What makes a better antibody Fv against a copper-transporting P-type ATPase

Target, copper-transporting P-type ATPase (possibly a single domain): MKKTYKIEVDCANCANLMEDAARKTPGVASATVNFMTQKMNVEFEEGQDPGQVMKAVLKACRKVEPDCEIEL

Starting Fv, numbered sequentially along each chain: VH: QVQLVQSGAEVKKPGASVKVSCKAFGYTFTSYKMHWVRQAPGQGLEWVGWIILRFGVTNYAQKFQGRVTMTRDTSISTAYMELSRLRSDDTAVYYCARSNRKKGLLDIWGQGTMVTVSS VL: DIQMTQSPSSVSASVGDRVTIACRASESIDNRLNWYQQRPGKAPQLLIYAASTLQSGVPSRFSGSGSGTDFTLTINSLQPEDFATYYCQQKGNFRLTFGGGTKLEIK

Predicted starting complex, target first:
Amino acid sequence: MKKTYKIEVDCANCANLMEDAARKTPGVASATVNFMTQKMNVEFEEGQDPGQVMKAVLKACRKVEPDCEIEL
Amino acid sequence: QVQLVQSGAEVKKPGASVKVSCKAFGYTFTSYKMHWVRQAPGQGLEWVGWIILRFGVTNYAQKFQGRVTMTRDTSISTAYMELSRLRSDDTAVYYCARSNRKKGLLDIWGQGTMVTVSS
Amino acid sequence: DIQMTQSPSSVSASVGDRVTIACRASESIDNRLNWYQQRPGKAPQLLIYAASTLQSGVPSRFSGSGSGTDFTLTINSLQPEDFATYYCQQKGNFRLTFGGGTKLEIK
């Protein structure tokens, strides 16, 4: 299952960092962050609750950038 | 210096639309978000939504989904909020306020625009 | 959305008093809490951001504290210009929420 979320990123490198943090989060099969559209695309592993996984994704992103914001 | 100047007061009938403008001076307009916050007479502050001025990306409070549109014209450093299908409980002062994109603090506010909706 | 509960809704105090205003978030927001002052007939002004950092030009009699869910604004030695309404605001996850406000009135 794939879902798209709004994310605020200030630069292409920032987008890459958020993308990497999301990919490392348990329950995420794949993730991309597009700087130009300000969107994160997430594919979830089978049987995962997207809401729970995305809370973990936001937490992971905030360890890298404390001011990170994702619309959940 | 750094300031936000809003359009003047509006009087509208129920069912009409209103478009409030907010012109920025003294800073790089597209480096910020613009928020809209309203305050009904004698009431508290209510967040309406924001727009990322560089990209035109918006986010609205659920209460206003489908009735509010936030836009901007970067060539004149001006943000807009349009509220449609007005009703009497939309009577309020509407403020624009900027924030940097990460900190979410509203450090510069416009003077407010009174919108009155009455029969 | 994150709910912000602000208390008290109003308080009467005298010049020179110490006043404390509370704000509670429905879930942890770490230090992502700002305070605003609104004088009658004026736009709100930022006082404190990141829970405890004073905005430039704000007198040192204002202080903020707290993290997680519970936050306070303290005004030491009230001055006549401090009689206003105070709002907390969470910068939250994409969306902002204000507390209901605390009106500080002269006794």

Binding was never measured; every structure and outcome here is a computed prediction.

1. The first design combined VH p.Asn59Arg / VL p.Gly92Glu. VH Asn59, in CDR-H2, had hydrogen-bonded to target Glu71, while VL Gly92, in CDR-L3, had only grazed target Arg62 and Glu69. The pair underperformed the starting Fv in silico, so the start remained the working design. The model could not place the variant reliably on the target, and neither mutation could be blamed individually.

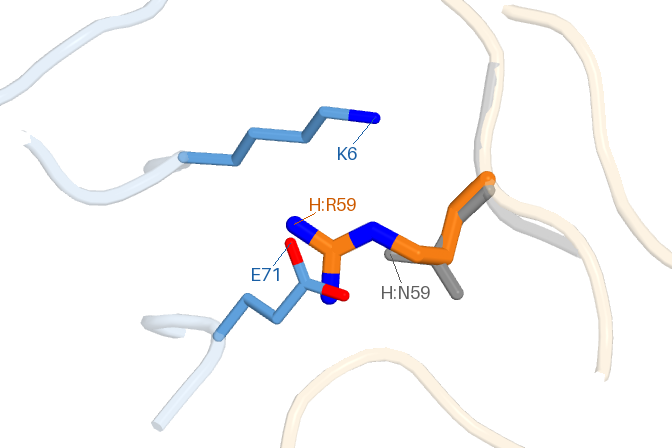
VH p.Asn59Arg laid onto the earlier pose near target Lys6 and Glu71, with the old side chain gray, the new one orange and target residues blue. Each close-up shows one of several predicted models, with close polar atoms joined by dashes; the text follows the consensus of the predictions, so the two can differ.

2. Next came VH p.Arg101Lys / VL p.Phe94Leu. In CDR-H3, VH Arg101 had formed salt bridges with target Glu8 and Asp10 and hydrogen bonds to Gln38 and the Val9 backbone. In CDR-L3, VL Phe94 had rested against target Lys6, Ile7 and Glu69 through Glu71. Together the mutations were expected to reduce affinity. No dependable complex emerged to show which one mattered.

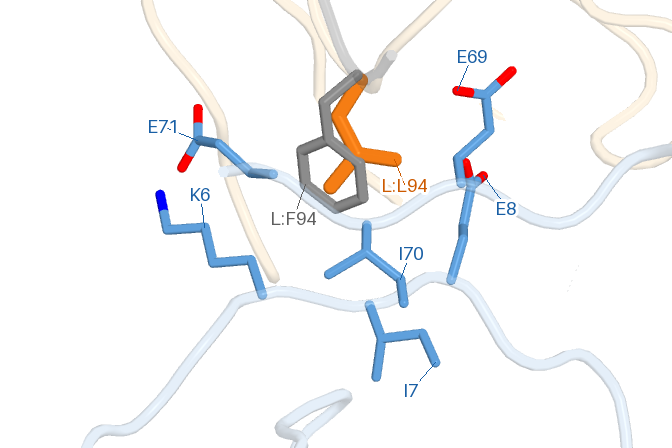
VL p.Phe94Leu beside target Lys6 to Glu8 and Glu69 to Glu71.

3. In VH p.Arg101Lys / VL p.Asn93His, the arginine bridging target Glu8 and Asp10 was replaced along with a CDR-L3 asparagine that had brushed target Glu69 through Leu72. This design underperformed in silico, and its binding mode was uncertain. Lysine kept the positive charge, but it was never tested alone, so its own effect remained unknown.

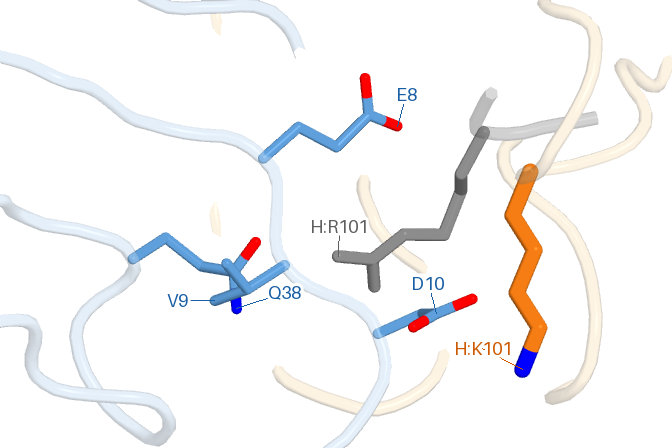
VH p.Arg101Lys with target Glu8, Val9, Asp10 and Gln38.

4. VH p.Arg101Gln put a neutral amide in place of the charge that had paired with target Glu8 and Asp10. Predicted affinity was about the same, and the working design was kept. VH Gln101 lay against target Asp10, while target Glu8 gained a contact with VH Trp50 and a salt bridge with VL Lys91. These new partners probably compensated for the arginine.

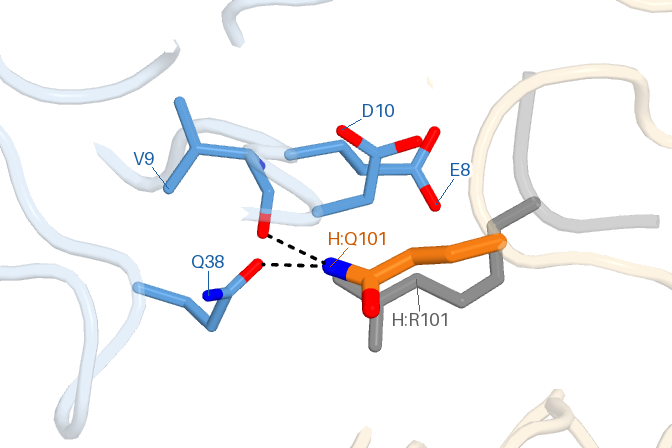
VH p.Arg101Gln with target Glu8, Val9, Asp10 and Gln38.

5. VL p.Gly92Ile added a branched hydrophobic side chain where glycine had skimmed target Arg62 and Glu69. It was expected to reduce affinity greatly. There was no trustworthy complex to explain why. One possibility was that the loop accommodated β-branching poorly, since isoleucine restricts the backbone far more than glycine does.

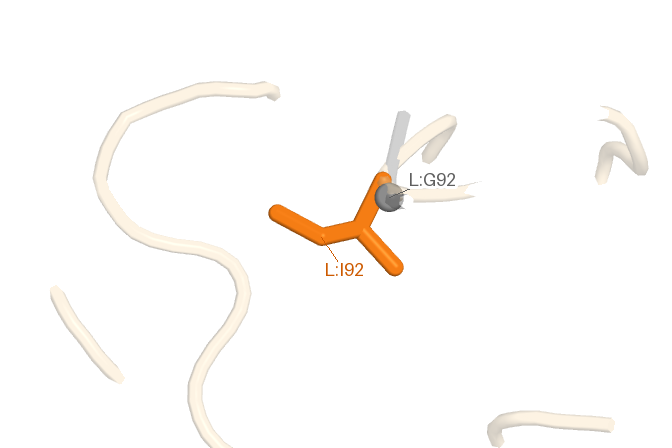
VL p.Gly92Ile, with no target residue close enough to be drawn.

6. This design carried VH p.Lys102Leu / VL p.Asn31Asp. VH Lys102, in CDR-H3, had formed salt bridges with target Asp10 and Glu65 and touched Asp67; VL Asn31, in CDR-L1, had made no lasting target contact. The pair performed on a par with the working design in silico and was not adopted. VH Leu102 nestled against target Glu8, Asp10 and Glu65, and VL Asp31 found no steady partner. Packing may have offset the lost salt bridges, or the two mutations may have cancelled out.

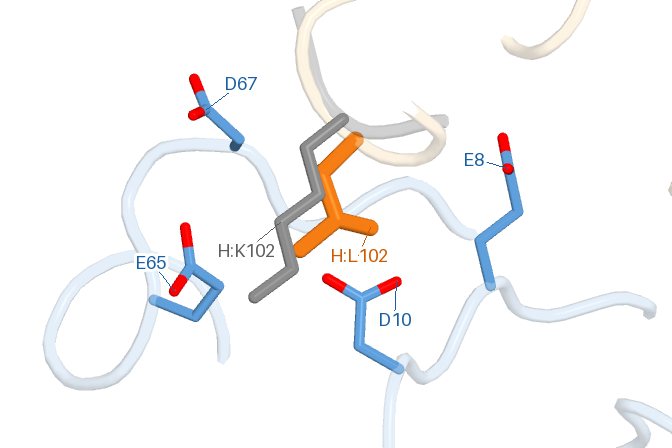
VH p.Lys102Leu among target Glu8, Asp10, Glu65 and Asp67.

7. VL p.Asn93Leu exchanged the asparagine loosely touching target Glu69 through Leu72 for a hydrophobic residue of similar size. The variant underperformed in silico. Its contacts could not be assigned with confidence, but the result, like that of the histidine-bearing design 3, was compatible with a preference for a small polar residue here.

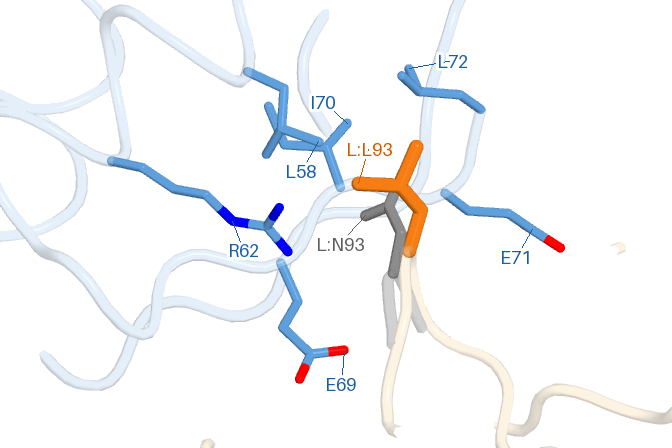
VL p.Asn93Leu laid onto the earlier pose near target Leu58, Arg62 and Glu69 to Leu72.

8. With VH p.Arg101Phe, an aromatic ring replaced the arginine bonded to target Glu8, Val9, Asp10 and Gln38. Little change in affinity was expected, and the mutation was set aside. The ring leaned on target Val9 and Asp10, and VH Trp50 again met target Glu8. Two very different neutral residues had now matched arginine, suggesting that its polar bonds brought little net benefit.

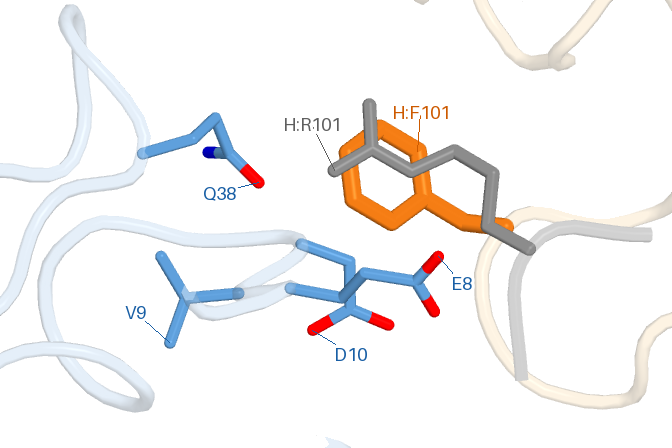
VH p.Arg101Phe with target Glu8, Val9, Asp10 and Gln38.

9. VL p.Gly92Tyr placed a large aromatic residue at the glycine bordering target Arg62 and Glu69. It roughly tied the working design in silico and was not retained. VL Tyr92 made a backbone hydrogen bond to target Arg62. Bulk alone therefore seemed an unlikely explanation for the isoleucine result, while branching close to the backbone remained plausible.

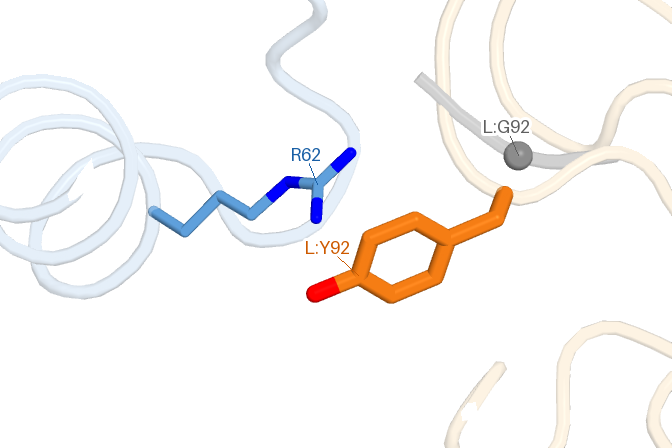
VL p.Gly92Tyr beside target Arg62.

10. VH p.Lys33Asp reversed the charge of a CDR-H1 lysine that had lain against target Glu8 and formed a salt bridge with it. Reduced affinity was predicted. The model settled on no reliable arrangement, but replacing an attraction with a like charge next to an acidic loop was a likely cause.

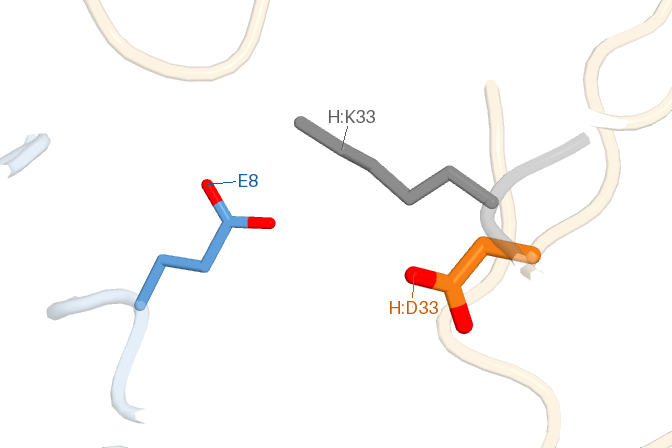
VH p.Lys33Asp beside target Glu8.

11. VH p.Arg101Gly removed the whole side chain that had engaged target Glu8, Val9, Asp10 and Gln38. This design outperformed the start in silico and became the working design. VH Gly101 made only glancing contact with target Asp10 and Asp67, while VH Lys33 gained a salt bridge to Asp10. VH Trp50 met target Glu8 and VH Ile52 shifted to Gln38, but both had also done so with glutamine and phenylalanine. Glycine's particular advantage may have been the room or flexibility that let VH Lys33 reach target Asp10.

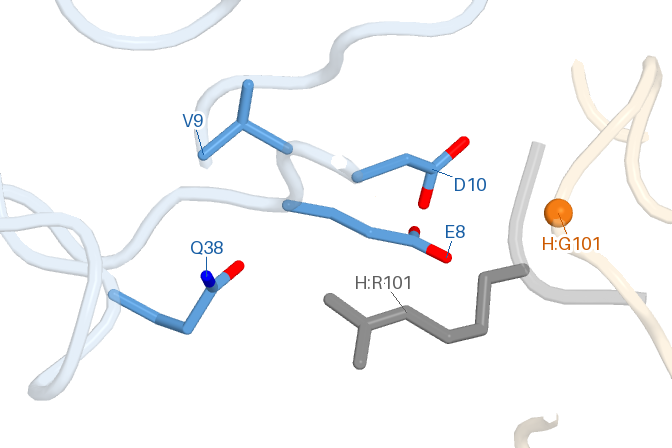
VH p.Arg101Gly with target Glu8, Val9, Asp10 and Gln38.

12. On this background, VH p.Val57Gln lengthened a CDR-H2 residue that had sat against target Thr37 and Gln38. A large reduction in affinity was expected. The complex was too uncertain to read, although a long polar side chain might have fitted poorly where compact valine had been.

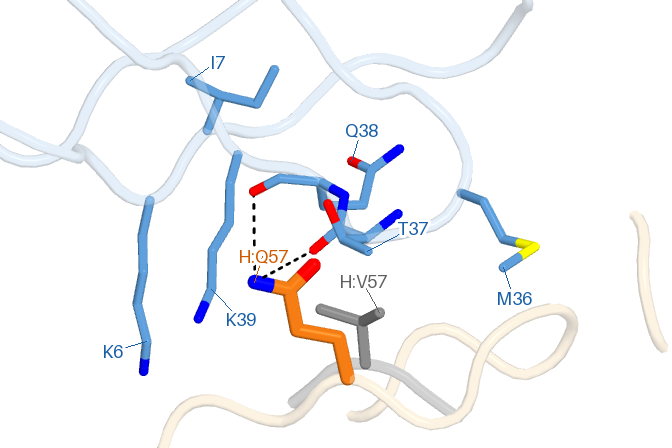
VH p.Val57Gln near target Lys6, Ile7 and Met36 to Lys39.

13. VL p.Arg95Ser substituted a small neutral residue for the CDR-L3 arginine that had formed a salt bridge with target Glu71. It underperformed the working design by a wide margin in silico. No clear binding mode was found. Serine had neither the charge nor the reach of arginine, so loss of that pairing was the simplest inference.

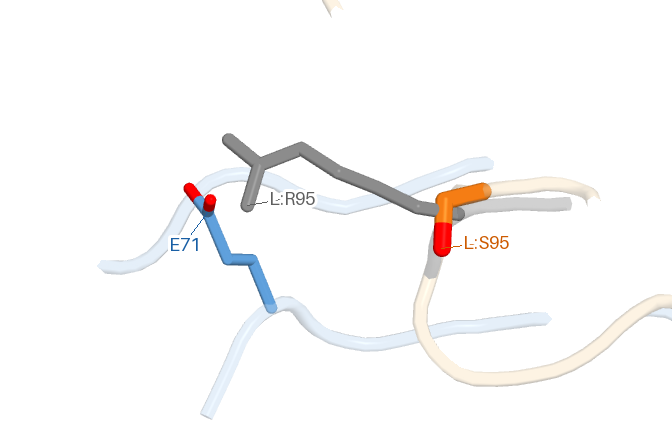
VL p.Arg95Ser laid onto the earlier pose beside target Glu71.

14. VH p.Lys102Leu was now tested alone. With glycine next to it, VH Lys102 had retained only a faint contact with target Asp67. The mutation was expected to enhance affinity greatly and joined the working design. Leucine fitted against target Glu8, Asp10, Glu65 and Asp67, and Asp67 also gained a salt bridge with VH Lys103 and contact with VL Arg32. Even acidic residues offer methylene groups for packing, and unlike in design 6, the lysine had no salt bridges to give up. That probably explained the difference, although VL p.Asn31Asp was also absent this time.

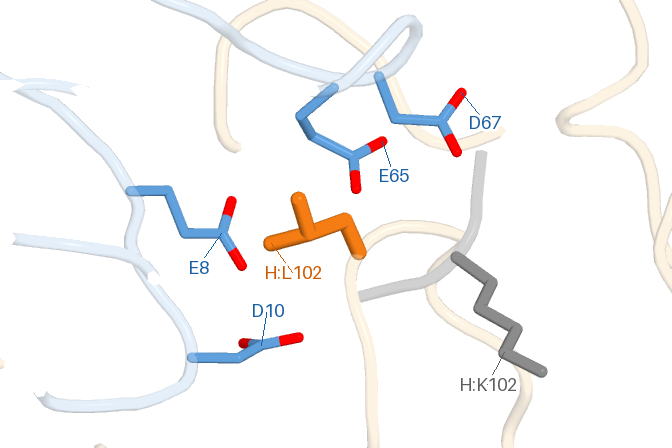
VH p.Lys102Leu among target Glu8, Asp10, Glu65 and Asp67.

15. The next design paired VH p.Asn100Gln / VL p.Phe94Leu. VH Asn100, in CDR-H3, had lacked a stable target contact, whereas VL Phe94 had covered target Lys6 through Glu8 and Glu69 through Glu71. The pair outperformed the working design in silico, and both mutations were carried forward. VL Leu94 kept contact with target Lys6, Glu8, Glu69 and Glu71, including the backbone hydrogen bond to Glu69, and VH Gln100 had no steady partner. The salt bridge from VL Arg95 to target Glu71 was re-established and may have helped, but neither mutation could be credited alone.

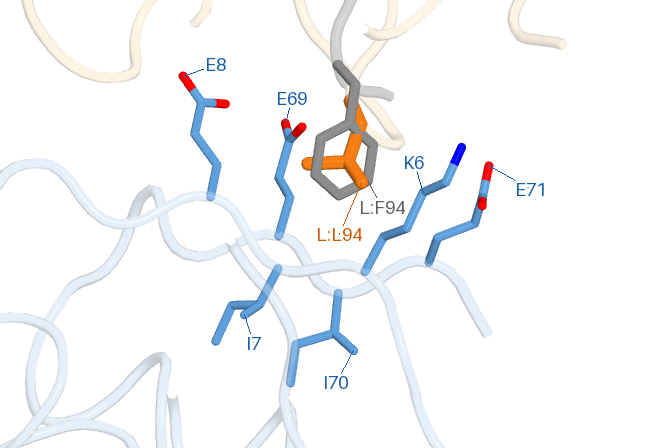
VL p.Phe94Leu beside target Lys6 to Glu8 and Glu69 to Glu71.

16. VH p.Val57Ser put a smaller, polar residue at the valine adjoining target Thr37 and Gln38. It was expected to reduce affinity and was dropped. Serine made only slight contact with target Met36, Thr37 and Gln38. Taken with the glutamine result, this suggested that the position needed compact nonpolar bulk.

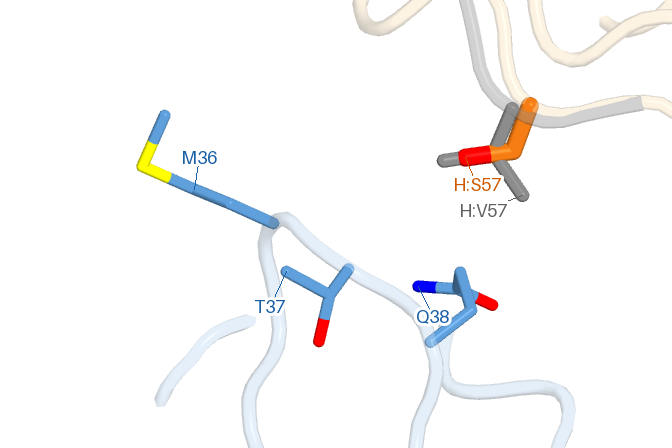
VH p.Val57Ser near target Met36, Thr37 and Gln38.

17. VH p.Asn59Asp introduced a negative charge at a CDR-H2 residue that by now only brushed target Lys6. The design underperformed severely in silico. VH Asp59 did form a salt bridge with target Lys6, but that lysine now lay near the like-charged VL Arg95. VH Lys33 also lost its bridge to target Asp10, and VL Arg32 its packing against target Asp67. These wider changes probably outweighed the new ion pair.

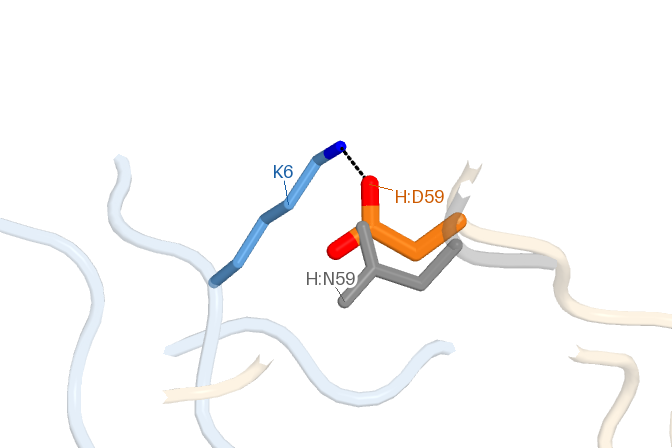
VH p.Asn59Asp beside target Lys6.

The best design overall was design 15, which carried VH p.Asn100Gln / VH p.Arg101Gly / VH p.Lys102Leu / VL p.Phe94Leu. It far outperformed the starting Fv in silico, and its interface was modelled with confidence.

Final sequence: VH: QVQLVQSGAEVKKPGASVKVSCKAFGYTFTSYKMHWVRQAPGQGLEWVGWIILRFGVTNYAQKFQGRVTMTRDTSISTAYMELSRLRSDDTAVYYCARSQGLKGLLDIWGQGTMVTVSS VL: DIQMTQSPSSVSASVGDRVTIACRASESIDNRLNWYQQRPGKAPQLLIYAASTLQSGVPSRFSGSGSGTDFTLTINSLQPEDFATYYCQQKGNLRLTFGGGTKLEIK

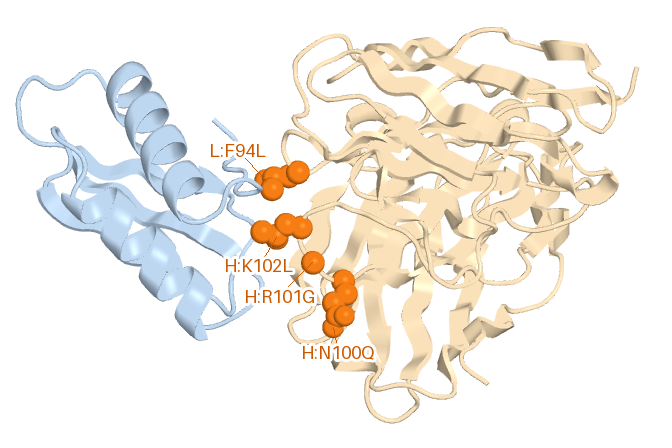
The whole final complex, with the target pale blue, the binder pale orange and the side chains that differ from the start as orange spheres.

Against this largely acidic site, the predictions favored well-placed positive charges. VH Lys33 paired with target Glu8 and Asp10, and VL Arg95 with target Glu71; replacing either was expected to reduce affinity. Other salt bridges, never tested by mutation, linked VH Lys103 to target Asp67, VL Arg32 to target Asp67 and Glu69, and VL Lys91 to target Glu8 and Glu69.

Charge was not favored everywhere. In CDR-H3 the model preferred glycine at VH 101, followed by leucine at VH 102 lying against the acidic loops. It also preferred compact, nonpolar valine at VH 57, beside target Thr37 and Gln38. Further packing came from VH Trp50 on target Glu8, VH Ile52 on target Gln38, VH Phe55 on target Phe35 and Met36, and a hydrophobic residue at VL 94 spanning target Lys6, Glu8, Glu69 and Glu71.

The predictions argued against aspartate at VH 33 or VH 59, polar replacements at VH 57, isoleucine at VL 92, leucine at VL 93 and serine at VL 95. They favored judging each salt bridge by its effect on neighboring contacts, since removing the bridges of VH Arg101 helped in silico while adding one at VH 59 hurt.